# Tuning a minibinder against GltC

How does a small protein grip a patch of prolines, glycines and leucines with charged residues scattered among them? Nonpolar surface needs a closely fitting cover, while a polar group that is buried needs a partner to replace the water it loses. This site, a short helix and neighbouring loops on the HTH-type transcriptional regulator GltC from Lachnospiraceae, poses both problems.

Target sequence: MTLNQLSYFYQAAVLEHFNQAAEKMNITEPSLSRSIAALEDELGVTLFEKRGRNVILTKAGEIFLEHVSTILDDVKRAENKMHQIATDGGHIDIAYVSPLAKVFIPTIVRSFLTEKENKNITFNFFQDITSVNIEGLKKGRYDIIFGSYSPDENGIDFVPIIRQEIVAILPPGHPLTLKDTMEATDFADYPVLGYARHSGLGKYTRSFFKKHDVSPNFICESPDENGIASLVAQGFGIALVADVDAIHRDDICIRHLVSHESFSHTVYMGYMTGKYQLPAIKRFIEFVRESCS

Starting binder sequence: SPASIMLRYYKALKDVDPDKFEGPKLTPVAKYILRQFKILSGEDVDIDKDFDVENMTAEEFLEKFKDLLKEKYGLTEEEFN

Predicted starting complex, target first:
Amino acid sequence: MTLNQLSYFYQAAVLEHFNQAAEKMNITEPSLSRSIAALEDELGVTLFEKRGRNVILTKAGEIFLEHVSTILDDVKRAENKMHQIATDGGHIDIAYVSPLAKVFIPTIVRSFLTEKENKNITFNFFQDITSVNIEGLKKGRYDIIFGSYSPDENGIDFVPIIRQEIVAILPPGHPLTLKDTMEATDFADYPVLGYARHSGLGKYTRSFFKKHDVSPNFICESPDENGIASLVAQGFGIALVADVDAIHRDDICIRHLVSHESFSHTVYMGYMTGKYQLPAIKRFIEFVRESCS
Amino acid sequence: SPASIMLRYYKALKDVDPDKFEGPKLTPVAKYILRQFKILSGEDVDIDKDFDVENMTAEEFLEKFKDLLKEKYGLTEEEFN
Repeated sequence: MTLNQLSYFYQAAVLEHFNQAAEKMNITEPSLSRSIAALEDELGVTLFEKRGRNVILTKAGEIFLEHVSTILDDVKRAENKMHQIATDGGHIDIAYVSPLAKVFIPTIVRSFLTEKENKNITFNFFQDITSVNIEGLKKGRYDIIFGSYSPDENGIDFVPIIRQEIVAILPPGHPLTLKDTMEATDFADYPVLGYARHSGLGKYTRSFFKKHDVSPNFICESPDENGIASLVAQGFGIALVADVDAIHRDDICIRHLVSHESFSHTVYMGYMTGKYQLPAIKRFIEFVRESCS
Repeated sequence: SPASIMLRYYKALKDVDPDKFEGPKLTPVAKYILRQFKILSGEDVDIDKDFDVENMTAEEFLEKFKDLLKEKYGLTEEEFN
């Protein structure tokens, strides 16, 4: 059994097409098919069955895919660790939530790399919701994550790095623009655009409404502030969002909540508790702490 | 419902001091509300022909807007209170 056979199996399982898998792997379809057949023969089971021009996994194939996915991830993790040791200056894998992608992450990484000691350090950038990024951190796929706090993660150090005020955004000319500040009850009266309900900010803003006994009419959900702001600009509704660069637009209005209802969302940097950190990673962690304190 | 949303727009403006939403402040609010009426009602309302929002007082706008909602949705005087 070879790593190439496992990689070919994985691609064929994901794409459900031997021809497409072979193309992605830069081999011929007959070579991919023979490699999978040899793997099936060695294991004594059939992993695929034909469905027209497509292939699908057998039950044995589904079980094997779970194990192959773990094996290939472990190989990649080991290679990344060797690359971190071998790279002049080091290598850092970071994962973060989408609101950080436009300004915070590029700015902090650029500032870090401007220092002469760090100029040769390389980065990989990954983006997903906090729960997915936490799983990647635990599996050693990522060195550092950025996002919302997650309770019950005792193996992860969470360091606060940014406080983001939560503000209202309104279409130009919305009647609420005649007010200087907004109240939670104002969101009961008009259609509301929200973050995805399972996102960190989605949970956080909905908790605010629940605290104030407000049940907004959520007419749609968007993954980030860009999508929300664009819909608000077109007059679909109002929204409660983090005050980030994406909402500073000429085609929407920003309003603060009244002072006694005002609140902020804290963004955290996360890394594994007590894990040995390679020098480049350790320097980046300390740089972020110092830059954001 | 469309009628209840438009009624909420009316009520939100009814209680605002007219001096605070006259002139330059009225025009964008009136245009926004009339656009929402067009979208929610499904009617092709010509705003320039039916409302002269740049030359209306807040009181004139609210009265004409109230009449529009009565005509479209059959709302009663009590519902505007």

Every structure and binding effect here is computed, not measured. Each trial makes swaps in the best design so far, called the parent, and is compared with it.

## Trial 1

Q: What happens with Y to R at position 32 and R to Y at position 35?

A: The variant is predicted to bind far more weakly, so the parent stays. In the binder's second helix, Y32 covers target P171, G173, H174 and P175, while R35 hydrogen-bonds to the backbone of target Q234. The variant has no reliable placement, but losing a flat ring over that loop is a plausible cost.

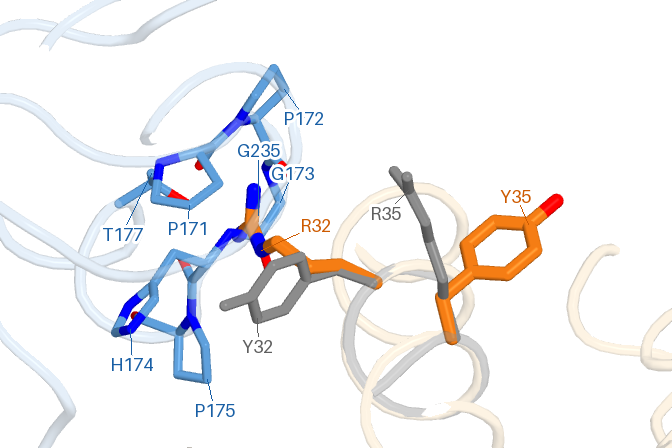
Y32R and R35Y, laid onto the parent's pose near target P171 to P175, with old side chains gray, new ones orange and target residues blue. Only one of the repeated predictions is pictured each time, with dashes for its possible hydrogen bonds; some don't hold up in repeat predictions, and the text doesn't count them.

## Trial 2

Q: What about Y to W at position 9 and Y to Q at position 32?

A: This pair ranks far worse and is dropped. Y9, in the binder's first helix, lies against target H174, P175 and Y190. Tryptophan may crowd that spot, or glutamine may be a poor substitute for the ring at 32. With no dependable pose, both remain guesses.

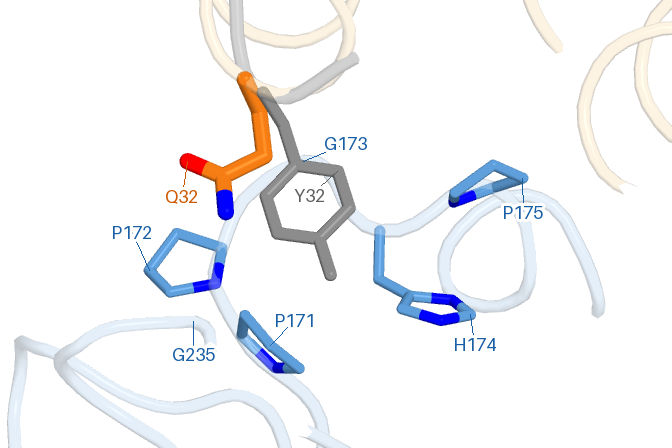
Y32Q, laid onto the parent's pose beside target P171 to P175.

## Trial 3

Q: How do Y to E at position 9 and L to T at position 13 fare?

A: They are expected to hurt badly, and neither is kept. Both original first-helix residues touch target P175, whose ring offers mostly hydrocarbon and no hydrogen-bond donor. An acid and a small polar side chain probably cover it poorly, though the variant's position is uncertain.

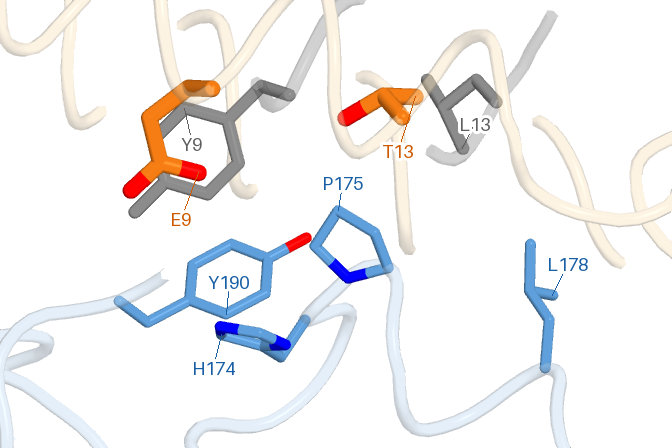
Y9E and L13T beside target H174, P175, L178 and Y190.

## Trial 4

Q: What comes of A to F at position 12 and Y to F at position 32?

A: The design is predicted to bind more tightly and becomes the parent. In the first helix, A12 only grazes target P175 and Y190, whereas F12 rests against P175, L176 and K179. F32 retains the tyrosine's contacts without its hydroxyl, and binder V29 now reaches P175 too. Added nonpolar coverage is the likely benefit, although neither swap is tested alone.

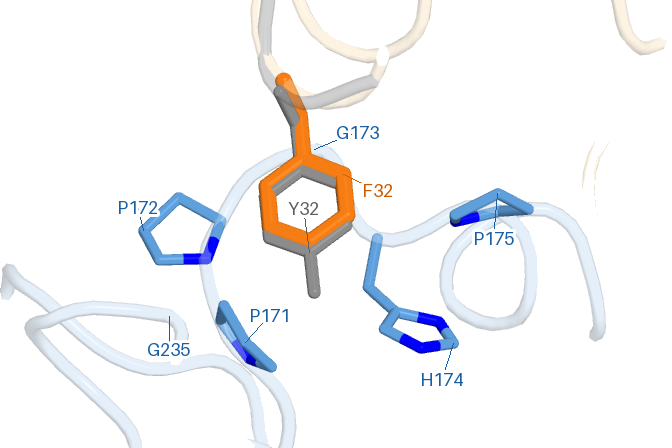
Y32F beside target P171 to P175 and G235.

## Trial 5

Q: What about K to V at position 20 and F to K at position 21, in the binder's loop?

A: These swaps are predicted to be harmful and are dropped. V20 meets target L178, which K20 only skims, but K21 gives up the phenylalanine's hold on that leucine. Binder F12 also picks up L178, while L13 loses P175. The new contacts apparently cannot repay the lost ones.

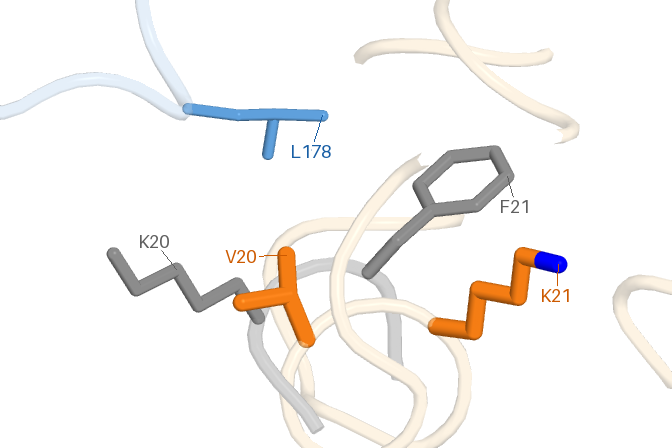
K20V and F21K beside target L178.

## Trial 6

Q: What follows from Y to F at position 9, T to V at position 27 and Q to I at position 36?

A: The trio ranks worse, leaving the parent in place. F9 keeps target H174, P175 and Y190. In the second helix, position 27 has no lasting target contact either way, and I36 settles against target G235, which Q36 only brushes. These contacts do not explain the drop.

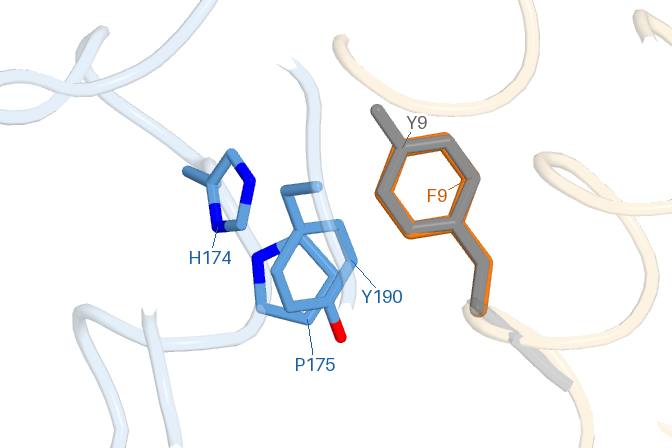
Y9F beside target H174, P175 and Y190.

## Trial 7

Q: How about R to F at position 8, F to V at position 12 and Q to E at position 36?

A: Binding is predicted to be weaker, so none carries forward. In the first helix, F8 trades arginine's hydrogen bond to the target D189 backbone for contact with L176 and Y190, still touching D189. V12 no longer reaches target K179, and E36 only skims Y190 and G235. Binder I5 and Y9 make new contacts with Y190, but these may not offset the smaller side chain at 12 or the added acid.

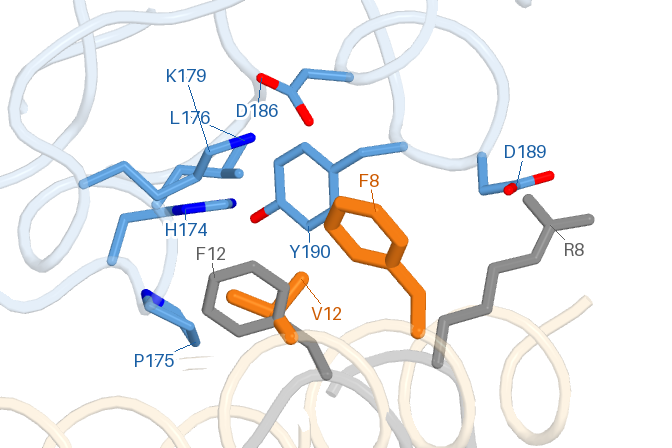
R8F and F12V near target P175, L176, K179, D189 and Y190.

## Trial 8

Q: What happens with F to D at position 32 and Q to R at position 36?

A: The pair is expected to hurt severely and is discarded. No trustworthy pose emerges. Q36 has little contact to lose, whereas F32 spans target P171 and G173 to P175, a surface that a short, charged aspartate probably cannot cover. The arginine may also contribute.

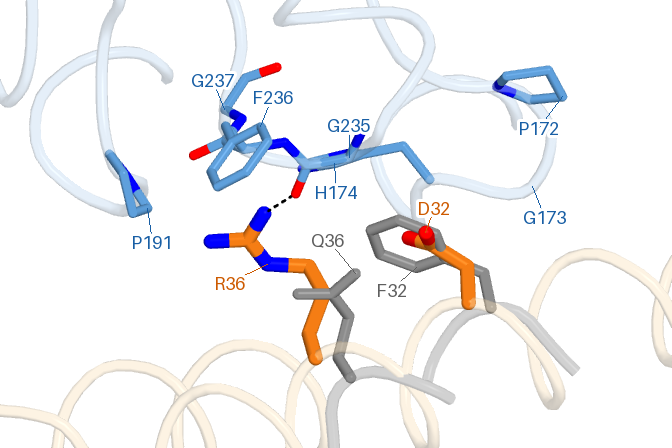
F32D and Q36R near target P172 to H174 and G235 to G237.

## Trial 9

Q: What about R to L at position 8 and P to T at position 28?

A: This variant ranks far worse, and the parent stands. Leucine cannot repeat R8's side-chain hydrogen bond to target D189, while P28, in the second helix, only grazes target G173. The variant cannot be placed reliably, so the cause stays open.

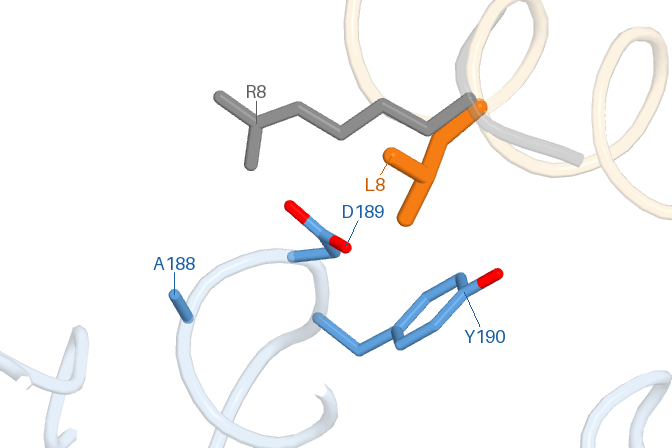
R8L, laid onto the parent's pose beside target A188, D189 and Y190.

## Trial 10

Q: How do R to I at position 8 and L to V at position 13 fare?

A: They are predicted to be very harmful and are dropped. Both new residues branch close to the backbone, which helices tend to dislike, and valine may fall short of target P175, which L13 touches. No settled pose is available to check either idea.

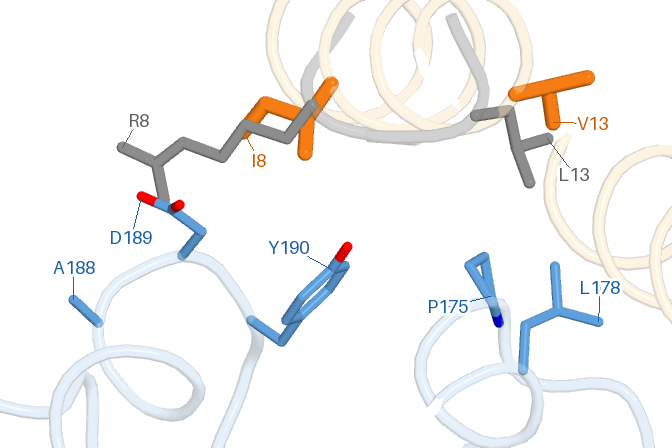
R8I and L13V near target P175, L178, D189 and Y190.

## Trial 11

Q: What comes of I to L at position 5, F to V at position 21 and F to E at position 32?

A: The design is predicted to bind more weakly and is not kept. L5, in the first helix, still touches target P191, and V21 still touches L178. E32, however, retains only G173 from the ring's footprint, and binder L13 loses P175. Binder R35 regains its hydrogen bond to target Q234, but uncovering the P171 to P175 stretch probably costs more.

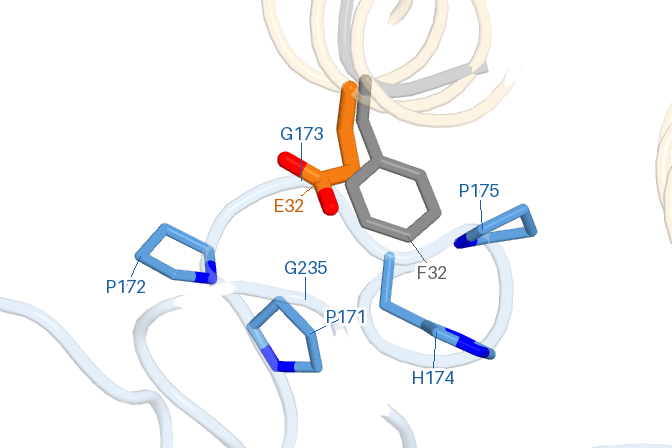
F32E beside target P171 to P175 and G235.

## Trial 12

Q: What follows from R to A at position 8, Y to F at position 9 and Q to I at position 36?

A: This trio is expected to help and becomes the parent. A8 gives up target D189 but sits against Y190, hydrogen-bonding to it through the binder's backbone. F9 keeps the tyrosine's contacts, and I36 meets target G235. Trial 6 shares those two swaps, so the difference lies in gaining A8, retaining T27, or both. Alanine may let the helix approach more closely, which would fit the poor showing of variants with F, L or I here.

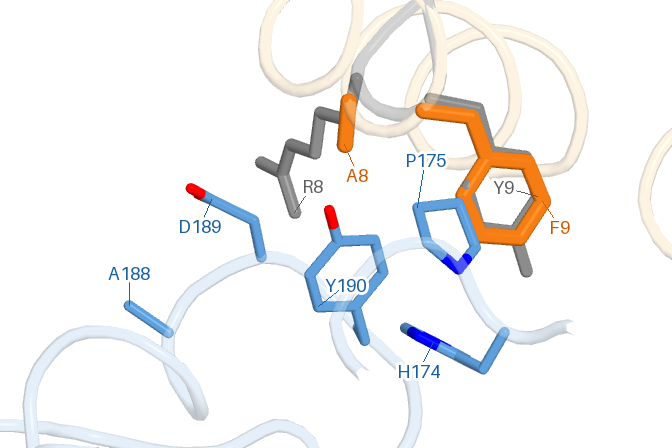
Y9F and R8A near target H174, P175, D189 and Y190.

## Trial 13

Q: What about I to L at position 5 and P to T at position 28?

A: The pair ranks better and is carried forward. Position 5 shifts from target P191 to Y190, joining binder A8 and F9 around that tyrosine, which may explain the gain. T28 skims target G173 just as proline does. Each swap appears in an earlier losing variant, so its companions evidently matter.

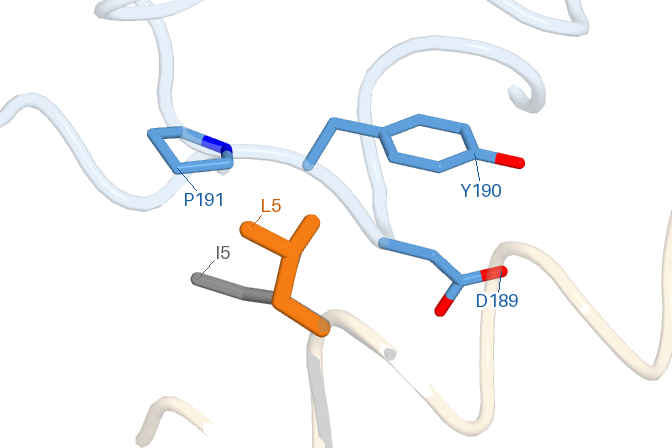
I5L beside target D189, Y190 and P191.

## Trial 14

Q: What happens with L to Q at position 13 and V to A at position 29?

A: Binding is predicted to be far weaker, so the parent stays. L13 touches target P175, and V29, in the second helix, bridges G173, P175 and L178. The variant's placement is unreliable, but making one polar and shrinking the other plausibly thins the cover over P175 from both helices.

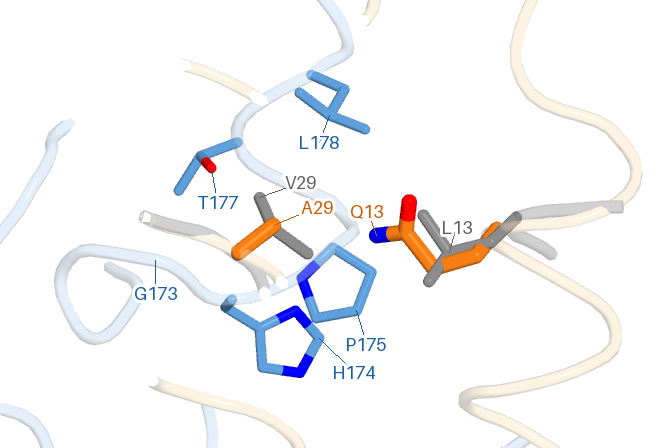
V29A and L13Q, laid onto the parent's pose near target G173, P175 and L178.

## Trial 15

Q: How do L to Y at position 5 and L to E at position 13 fare?

A: They are expected to hurt greatly and are dropped, with no credible pose to inspect. Tyrosine may be too bulky where L5 meets target Y190, and glutamate would put a charge beside target P175. Every variant replacing L13 ranks far worse, though each carries another swap too.

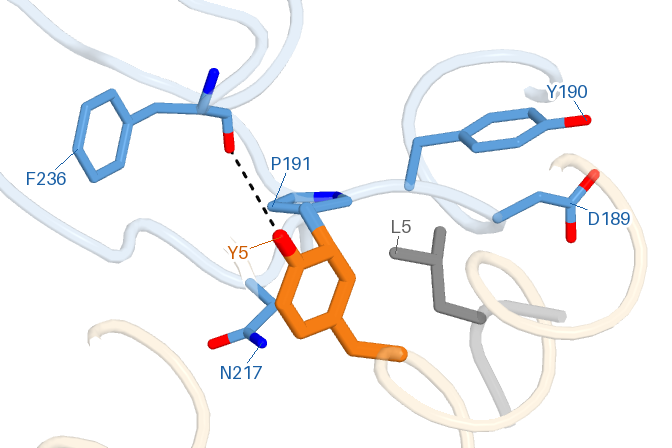
L5Y near target D189, Y190, P191, N217 and F236.

## What this target wants

The best design comes from trial 13 and combines the swaps of trials 4, 12 and 13. It ranks far better than the start, with a confidently predicted interface.

Final binder sequence: SPASLMLAFYKFLKDVDPDKFEGPKLTTVAKFILRIFKILSGEDVDIDKDFDVENMTAEEFLEKFKDLLKEKYGLTEEEFN

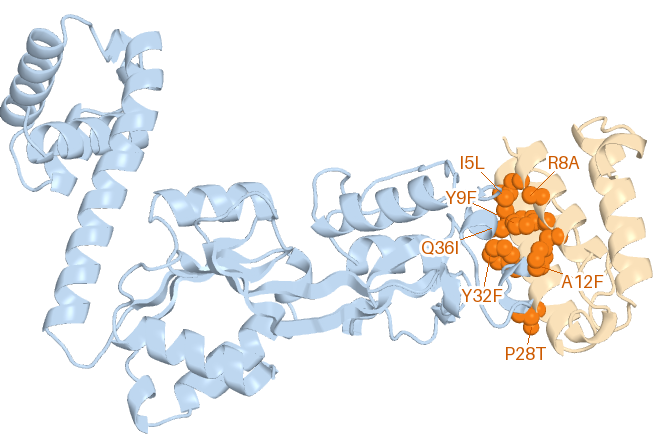
The final complex, with the target pale blue, the binder pale orange and side chains that differ from the start as orange spheres.

The predictions favor a nonpolar enclosure around target P175, built from binder F9, F12, L13, V29, F32 and I33. They favor aromatic rings at 9, 12 and 32, the last spanning the target's P171 to P175 stretch, and leucine at 13. Against target Y190, the preferred combination is leucine at 5, a small alanine at 8 and the ring at 9. Binder V16, F21, K25 and V29 cover target L178, while K20 forms a salt bridge with target D180.

Because swaps come in groups, the cautions are inferences. The predictions argue against charged or strongly polar replacements at 9, 13, 21 and 32, smaller side chains at 12, 13 and 29, and bulky hydrophobic ones at 8.